The starting design was a 67-residue minibinder that laid two helices against a helical face of its target, an antitoxin Xre/MbcA/ParS-like toxin-binding domain-containing protein from Sphingomonadales.

Target sequence: MAGDPTSSALLSAGLRAFFLLAEEWQLSEAEQAILLGSPTIPELERWRCGETLSASGETLERISYLLGIYKAIHTLLPVPVRANEWLRAANSAPELGGHSALDWLLGGNIADLRSIRAYLDAQLR

Starting binder: DEEDEEDEEDEEEIEKKKKKKKKIKEIIKELKKEKEKTSKEAKKTGSPELKWLVKILEGIIEFLESL

Predicted complex (target, then binder):
């Protein structure tokens, strides 16, 4: 129960993937914290070093949405510079209301992560 | 001489990217092994948490394969 090695390994794997995503999207440390559910900066640094005891299932769920969002964007826009630009560009689509996708993601709500993922899934058709 | 230095820097950048991709492939291999182990344990115990974690692992692997 406490100290389940499988659960700790899965949290660690998810965070390793997230930090690779953060590198690809050139996210600031503050942005990384918001996307992961607003850990303190010392907590985030512990997670970066593989110490994941304070991470939760919500942390994994957020990571899962973000990885799916990354895949969807980069499928639509295979050139990374273009994907990065799209992520930050104001978007007039009704679902985005003139805000960028990144603006919505940085609102801190897991529901917005889910909504952006759904929007992108619709574009992949 | 400057061109020689730029050529060395280009080769170094190419080698860094190659090393990063090799690291990612090693991570994928480890995670696929962990996914199989977790999937077997989920089936054995019937744990909904382990089943959910298998789905998360699948997403992580898929992401890494997309890099």
């Amino acid at each position: 129960m406490a100290g389940d090695p499988t659960s700790s390994a899965l949290l660690s794997a998810g965070l390793r993937a997230f930090f690779l995503l953060a590198e690809e999207w050139q996210l600031s440390e503050a942005e990384q914290a918001i996307l992961l559910g607003s850990p303190t900066i010392p907590e985030l640094e512990r997670w970066r070093c593989g110490e994941t005891l304070s991470a939760s299932g919500e942390t994994l769920e957020r990571i899962s949405y973000l990885l799916g969002i990354y895949k969807a964007i980069h499928t639509l826009l295979p050139v990374p510079v273009r994907a990065n630009e799209w992520l930050r560009a104001a978007n007039s689509a009704p679902e985005l209301g003139g805000h960028s996708a990144l603006d919505w993601l940085l609102g801190g709500n897991i529901a917005d992560l889910r909504s952006i993922r759904a929007y992108l899934d619709a574009q992949l058709r | 001489d400057e061109e020689d230095e730029e050529d060395e820097e280009d080769e170094e950048e190419i080698e860094k990217k190659k090393k990063k991709k090799k690291k990612i492939k090693e991570i994928i291999k480890e995670l696929k092994k962990e996914k199989e182990k977790t999937s077997k344990e989920a089936k054995k115990t019937g744990s909904p948490e382990l089943k959910w974690l298998v789905k998360i692992l699948e997403g992580i692997i898929e992401f890494l394969e997309s890099l």

Every structure and change in binding described here was predicted, and none was measured.

On the binder's first helix, Lys20 formed salt bridges with target Glu23 and Glu24, while Ile27, Leu31 and Thr38 rested against target Arg16, Ala13 and Thr6, respectively. On the second, Trp52 covered target Gly57, Leu60 and Glu61, Leu53 and Leu57 shared target Leu10, and Ile60 met target Ala13, Gly14 and Leu67.

Toward the binder's end, Glu62 paired with target Lys71, and Phe63 sat among target Ala17, Leu20, Leu21, Leu67 and Tyr70. Binder Leu64 also touched target Ala17, and the binder's own Leu67, just past the helix, lay against target Leu20, Glu24 and Tyr70. Each design was compared with the parent sequence, meaning the best so far, and only improvements were carried forward.

The complex formed with the binder bearing I56P+F63V was predicted to be looser than the starting one. Binder Ile56 had only grazed target Leu60 and Ser64, whereas Phe63 had filled a hydrophobic patch. The mutant could not be placed reliably on the target. Proline may have disturbed the second helix, and valine may have been too short to replace the ring, but this design could not separate the two effects.

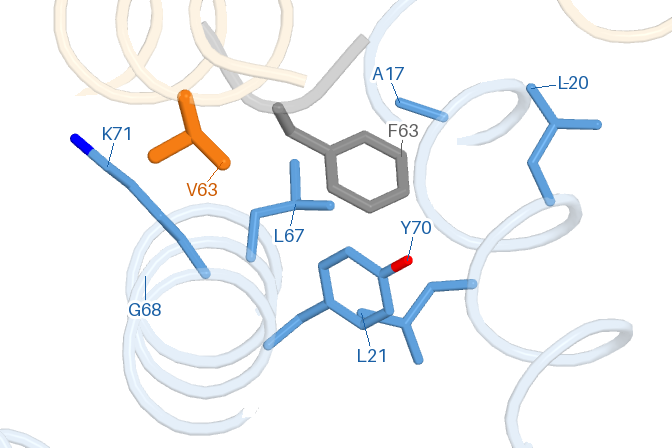
F63V beside target Ala17, Leu20, Leu21, Leu67 and Tyr70, with the old side chain in gray, the new one in orange and target residues in blue. Throughout, dashed lines are the polar contacts of just the one model drawn; the text goes by what most predictions agree on, which may be fewer bonds.

Applied to the parent sequence, E34L favored predicted binding and was kept. This first-helix glutamate had brushed target Thr6, Ala9 and Leu10, and the leucine only brushed Ala9. Elsewhere, binder Lys20 lost its salt bridge to target Glu24, and binder Leu67 left target Tyr70. The contacts did not explain the gain, though leucine plausibly suited these mostly nonpolar neighbors better than a charge did.

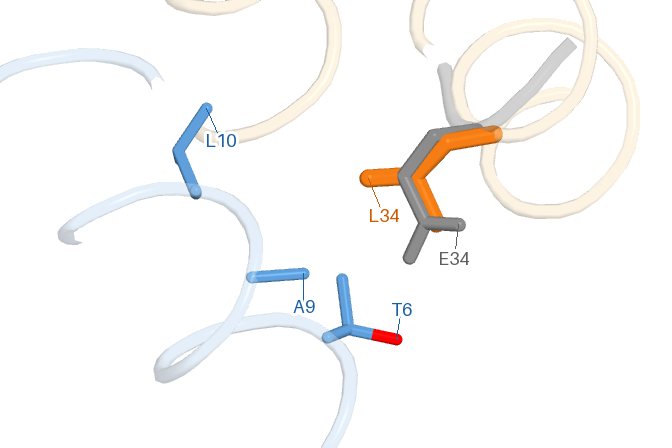
E34L near target Thr6, Ala9 and Leu10.

The binder was next changed by L67N, and a large predicted impairment followed. Its terminal leucine had leaned on target Leu20 and Glu24, and with asparagine no trustworthy binding arrangement emerged. A short, polar amide was probably a poor cover for target Leu20. Even the last residue of a chain can be a working part of an interface.

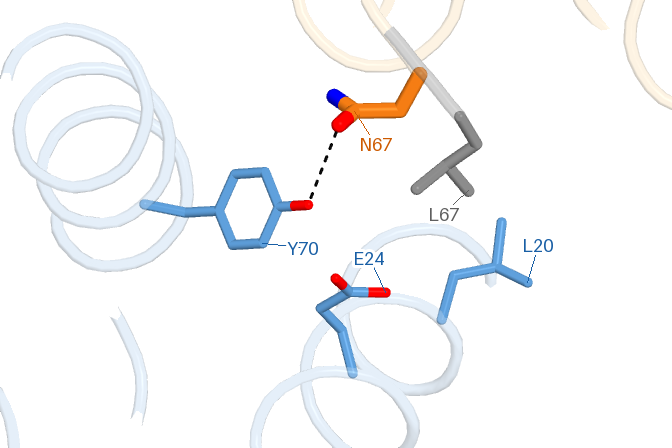
L67N with target Leu20, Glu24 and Tyr70.

Grafting L31A+L57K onto the parent sequence loosened its modelled grip. On the first helix, alanine gave up the contact that Leu31 had made with target Ala13. On the second, lysine still reached target Leu10 but brought a charge to a greasy neighbor. Either mutation could have been responsible, and salt bridges gained from binder Lys20 to target Glu24 and from binder Glu30 to target Arg16 did not make up for them.

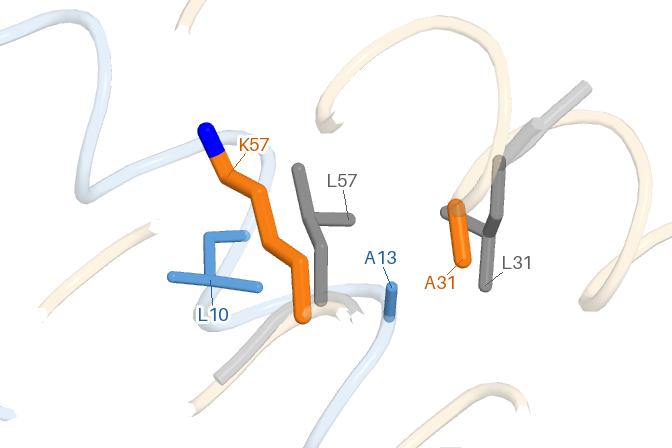
L31A+L57K alongside target Leu10 and Ala13.

With S66G, the complex was expected to be about as tight as with the parent sequence. Serine, at the end of the second helix, had skimmed target Tyr70. Glycine made no lasting contact, while binder Trp52 picked up target Glu61. Glycine usually destabilizes a helix, but so near the terminus it presumably cost little.

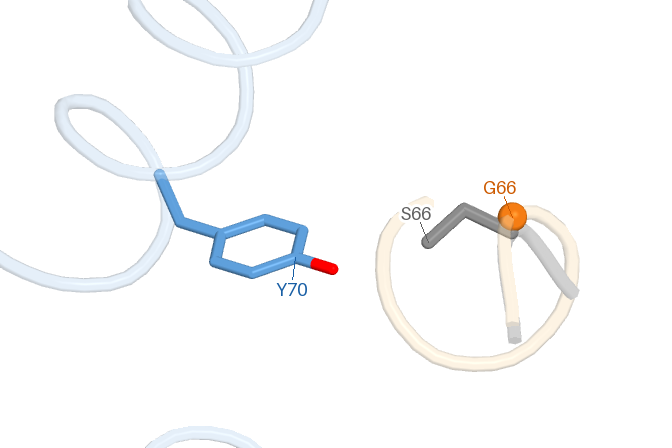
S66G next to target Tyr70.

Introducing I60Y strongly disfavored computed binding. Isoleucine had fitted against target Ala13, Gly14 and Leu67. Tyrosine spread across target Leu10, Gly14, Leu60, Ile63, Ser64 and Leu67, and hydrogen-bonded to the backbone of target Leu60. The first helix gained contacts too, but binder Phe63 lost target Leu20 and Leu21, and binder Leu67 lost target Leu20. The bulky ring seems to have made room for itself at the expense of more valuable packing nearby.

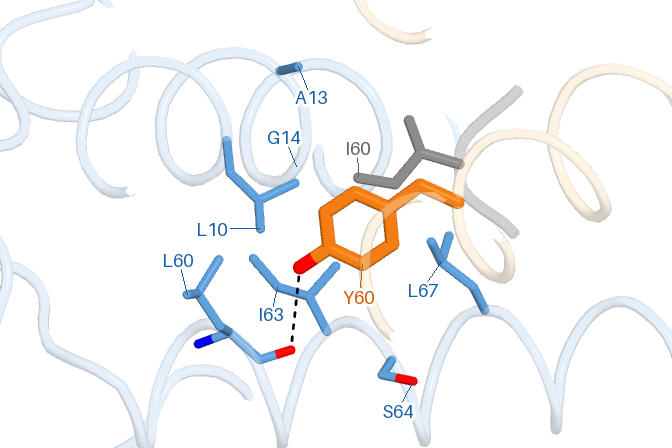
I60Y among target Leu10, Ala13, Gly14, Leu60, Ile63, Ser64 and Leu67.

Changing the binder by E30R brought a large impairment in predicted binding. Neither side chain at this first-helix position held a steady target contact in this comparison, but binder Ile24 came off target Leu20 and binder Leu67 came off target Glu24. Since Glu30 had paired with target Arg16 in some earlier designs, repulsion between the two arginines was a reasonable suspect.

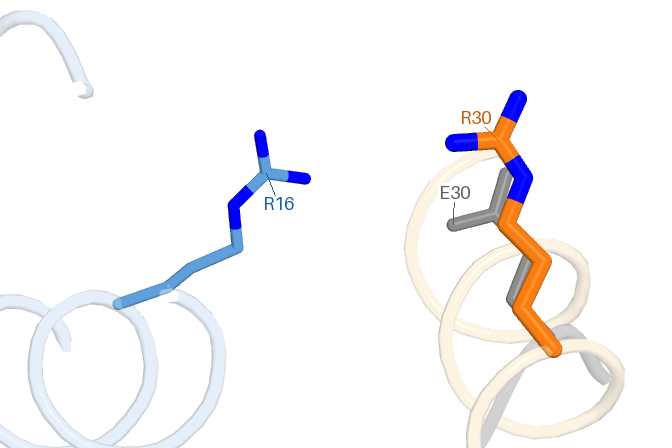
E30R and target Arg16.

Putting L53Q into the parent sequence improved its predicted grip, and the mutation was carried forward with E34L. Glutamine lay against target Leu10 from the second helix, as leucine had, and binder Glu30 gained the salt bridge to target Arg16. Its methylene groups may have preserved enough packing while its amide suited the surrounding water, although the local contacts showed no clear cause.

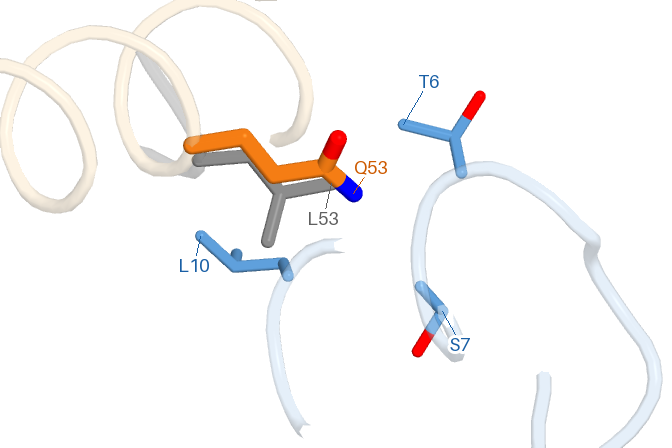
L53Q near target Thr6, Ser7 and Leu10.

The complex bearing E62D was predicted to be much the same as that of the parent sequence. Both acids touched target Lys71 from the second helix and formed a salt bridge with it. The long, flexible lysine could presumably accommodate a partner one methylene shorter.

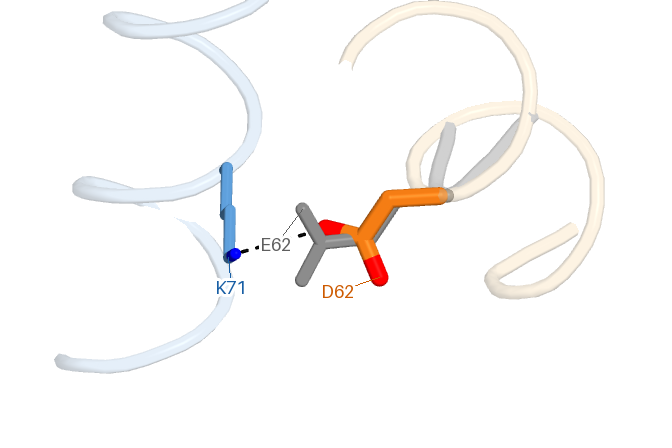
E62D beside target Lys71.

Applied together, F63L+L67K heavily disfavored modelled binding. Binder Leu63 reached the same target residues as the phenylalanine, though perhaps less snugly. Binder Lys67 traded packing against target Leu20 and Glu24 for a salt bridge with that glutamate. Binder Ile56 also gained target Ser64, while binder Glu30 lost target Arg16. Poorer hydrophobic coverage was a plausible cause, but the pair did not reveal each mutation's share.

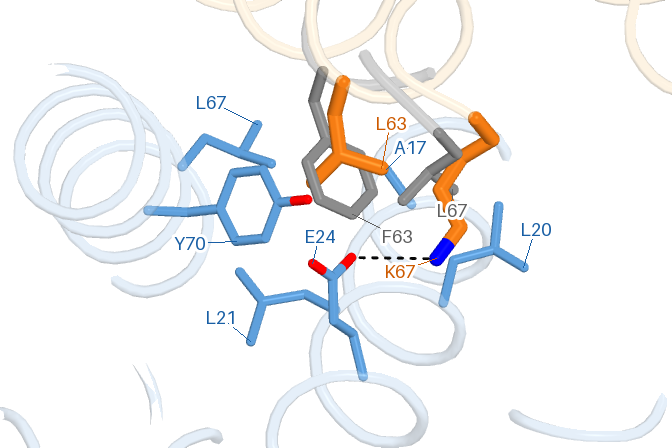
F63L+L67K with target Ala17, Leu20, Leu21, Glu24, Leu67 and Tyr70.

The binder was then changed by I27L+L57I, which enhanced predicted binding, so both mutations joined the parent sequence. On the first helix, Leu27 kept the contact with target Arg16 and added Ala13. On the second, Ile57 stayed on target Leu10. Binder Lys20, Leu34 and Trp52 gained packing against target Leu20, Leu10 and Glu61, respectively, while binder Ile60 lost target Ala13 and Gly14. Altered branching at constant size may have let the helices settle better, but neither mutation was tested alone.

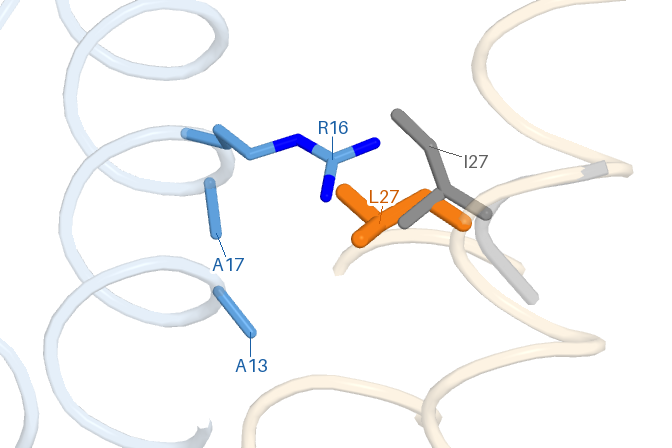
I27L by target Ala13, Arg16 and Ala17.

Grafting on K20R left the computed grip essentially unchanged. Like lysine, arginine at this first-helix position lay against target Leu20 and bridged to target Glu23 and Glu24. An aliphatic stem with a positive tip appeared to be enough, and both residues supplied one.

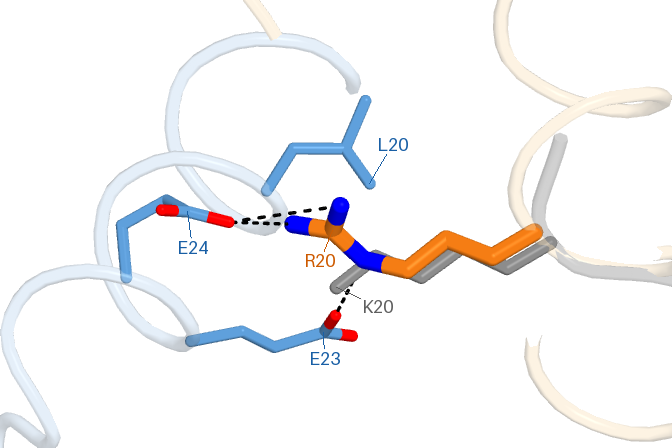
K20R with target Leu20, Glu23 and Glu24.

The complex formed with I60T was expected to be about as tight as before. In this parent sequence, binder Ile60 was packed only against target Leu67, and threonine kept that contact. Being compact and beta-branched like isoleucine probably let it fit despite its hydroxyl.

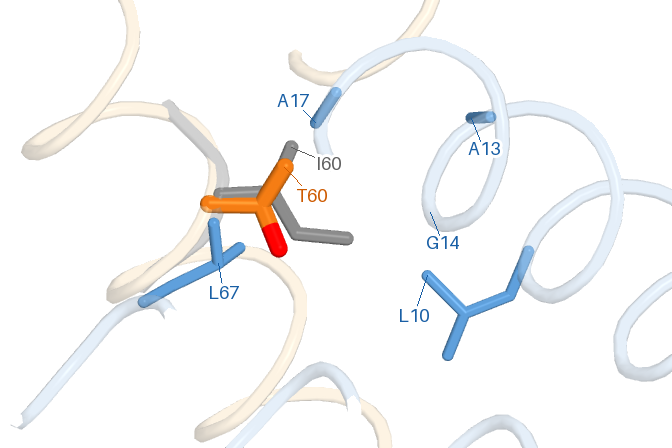
I60T amid target Leu10, Ala13, Gly14, Ala17 and Leu67.

Applied alone, I56P disfavored predicted binding. Isoleucine had rested on target Leu60, whereas proline met target Leu10. Binder Trp52, a turn away, lost target Leu60 and Glu61, although binder Gln53 gained a hydrogen bond to target Ser7 and binder Ile60 regained target Gly14. Proline lacks the backbone NH that a helix relies on, so these shifts suggested a distorted second helix.

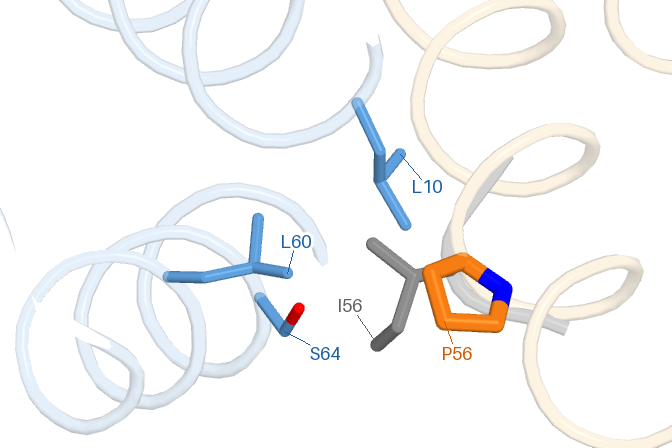
I56P near target Leu10, Leu60 and Ser64.

The binder was changed by E36K, with no net effect on modelled binding. Neither residue at this first-helix position engaged the target in any lasting way. Unlike position 30, it had no target charge close by, which was probably why the reversal was tolerated.

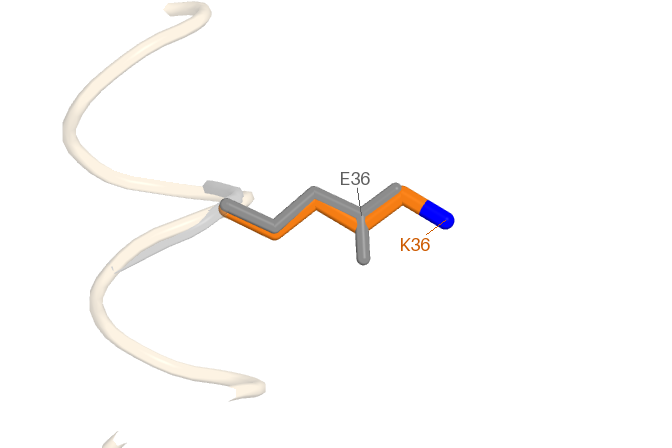
E36K, with no target residue near enough to be drawn.

Placing F63L alone in the parent sequence greatly loosened its predicted grip. Leucine still touched target Ala17, Leu21, Leu67 and Tyr70, but no longer reached target Leu20. This isolated position 63 as sensitive in its own right, and suggested that the broad, flat ring fitted the patch in a way that hydrophobicity alone could not reproduce.

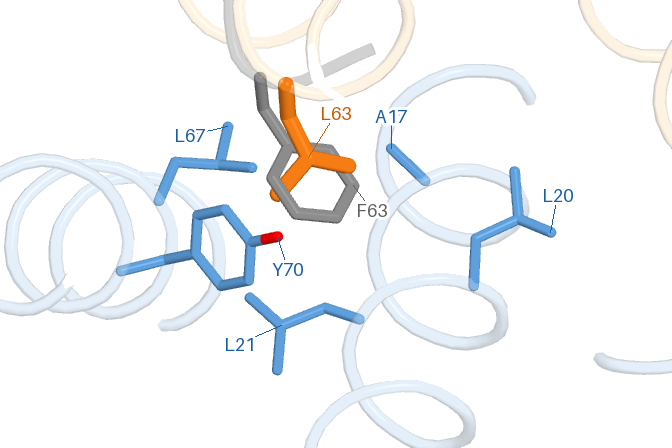
F63L among target Ala17, Leu20, Leu21, Leu67 and Tyr70.

The complex bearing I60A+F63A was computed to be looser than that of the parent sequence. Binder Ala60 only grazed target Leu67, and that leucine was all Ala63 retained of the ring's neighbors. Binder Leu67 lost target Leu20, while binder Leu27 and Leu64 gained target Ala17 and binder Lys20 settled against target Glu24. That repacking may explain why the penalty was smaller than for F63L, so the loss did not simply track the volume removed.

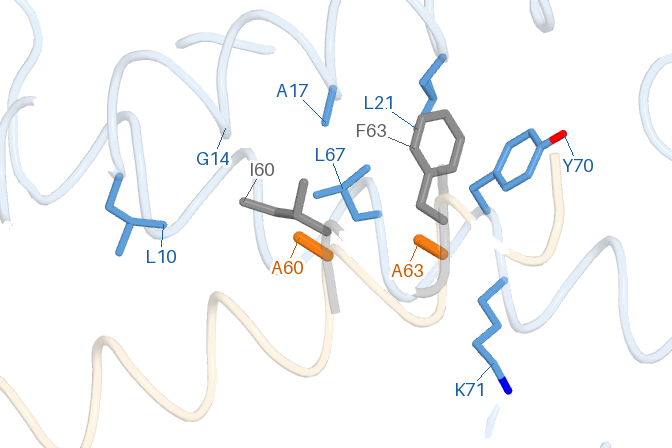
I60A+F63A with target Leu10, Gly14, Ala17, Leu21, Leu67, Tyr70 and Lys71.

Applied again, now to the updated parent sequence, E62D was predicted to be binding-neutral. Aspartate once more preserved both the packing and the salt bridge with target Lys71. Binder Leu67 gained target Tyr70 and binder Trp52 lost target Glu61, with no evident net consequence.

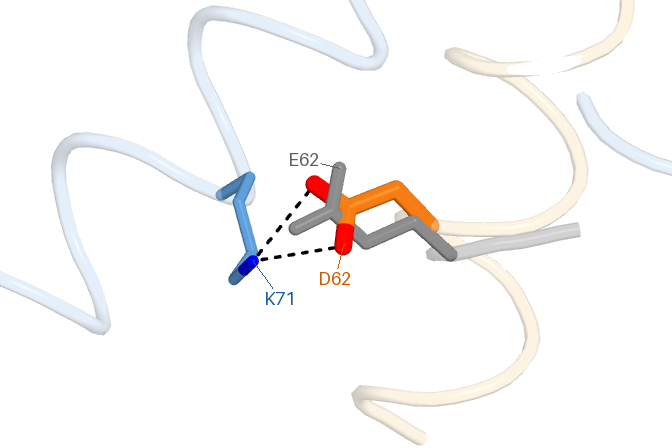
E62D and target Lys71.

Changing the binder by L67Y impaired predicted binding. The terminal tyrosine stayed against target Leu20 and hydrogen-bonded to its backbone, but gave up leucine's contact with target Glu24. Binder Lys20 also lost its salt bridge to that glutamate, while binder Ile60 regained target Gly14. The disturbance around target Glu24 may have outweighed the new hydrogen bond.

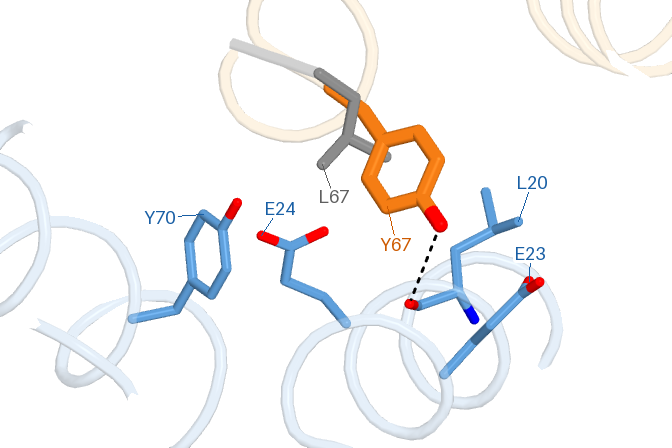
L67Y beside target Leu20, Glu23, Glu24 and Tyr70.

The best design overall carried I27L+E34L+L53Q+L57I. It was predicted to bind far better than the starting design, and its interface was modelled with confidence.

Final binder: DEEDEEDEEDEEEIEKKKKKKKKIKELIKELKKLKEKTSKEAKKTGSPELKWQVKIIEGIIEFLESL

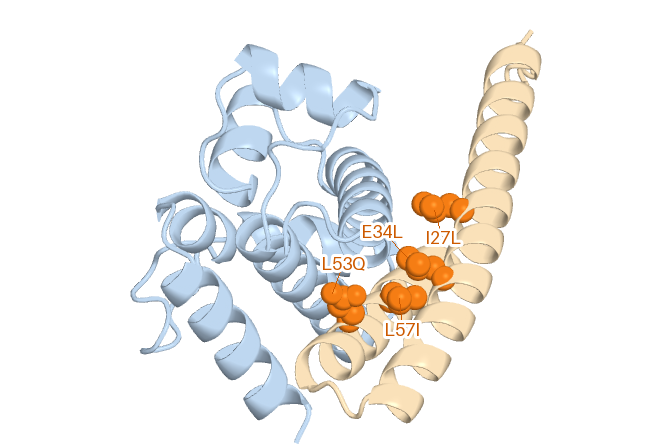
The whole final complex, with the target in pale blue, the binder in pale orange and the side chains of I27L+E34L+L53Q+L57I as orange spheres.

For this target, the predictions favored phenylalanine at binder position 63, set among target Ala17, Leu20, Leu21, Leu67 and Tyr70, and leucine at binder position 67, over target Leu20 and Glu24. They also favored an aliphatic stripe of binder Ile24, Leu27, Leu31 and Leu34 running from target Leu20 past Ala13 to Ala9 and Leu10, with binder Ile57 and Gln53 closing around target Leu10. Binder Trp52 and Ile56 covered target Leu60, and binder position 60 suited a compact residue, either isoleucine or threonine.

Around that core, the favored design matched charges: lysine or arginine at binder position 20 for target Glu23 and Glu24, glutamate at 30 for target Arg16, and either acid at 62 for target Lys71. Binder positions 36 and 66 tolerated the mutations tried. The predictions argued against proline at binder position 56, tyrosine's bulk at 60, arginine at 30, alanine at 31 combined with lysine at 57, and every design that replaced the binder's Phe63 or Leu67, even when the replacement offered a new hydrogen bond or salt bridge.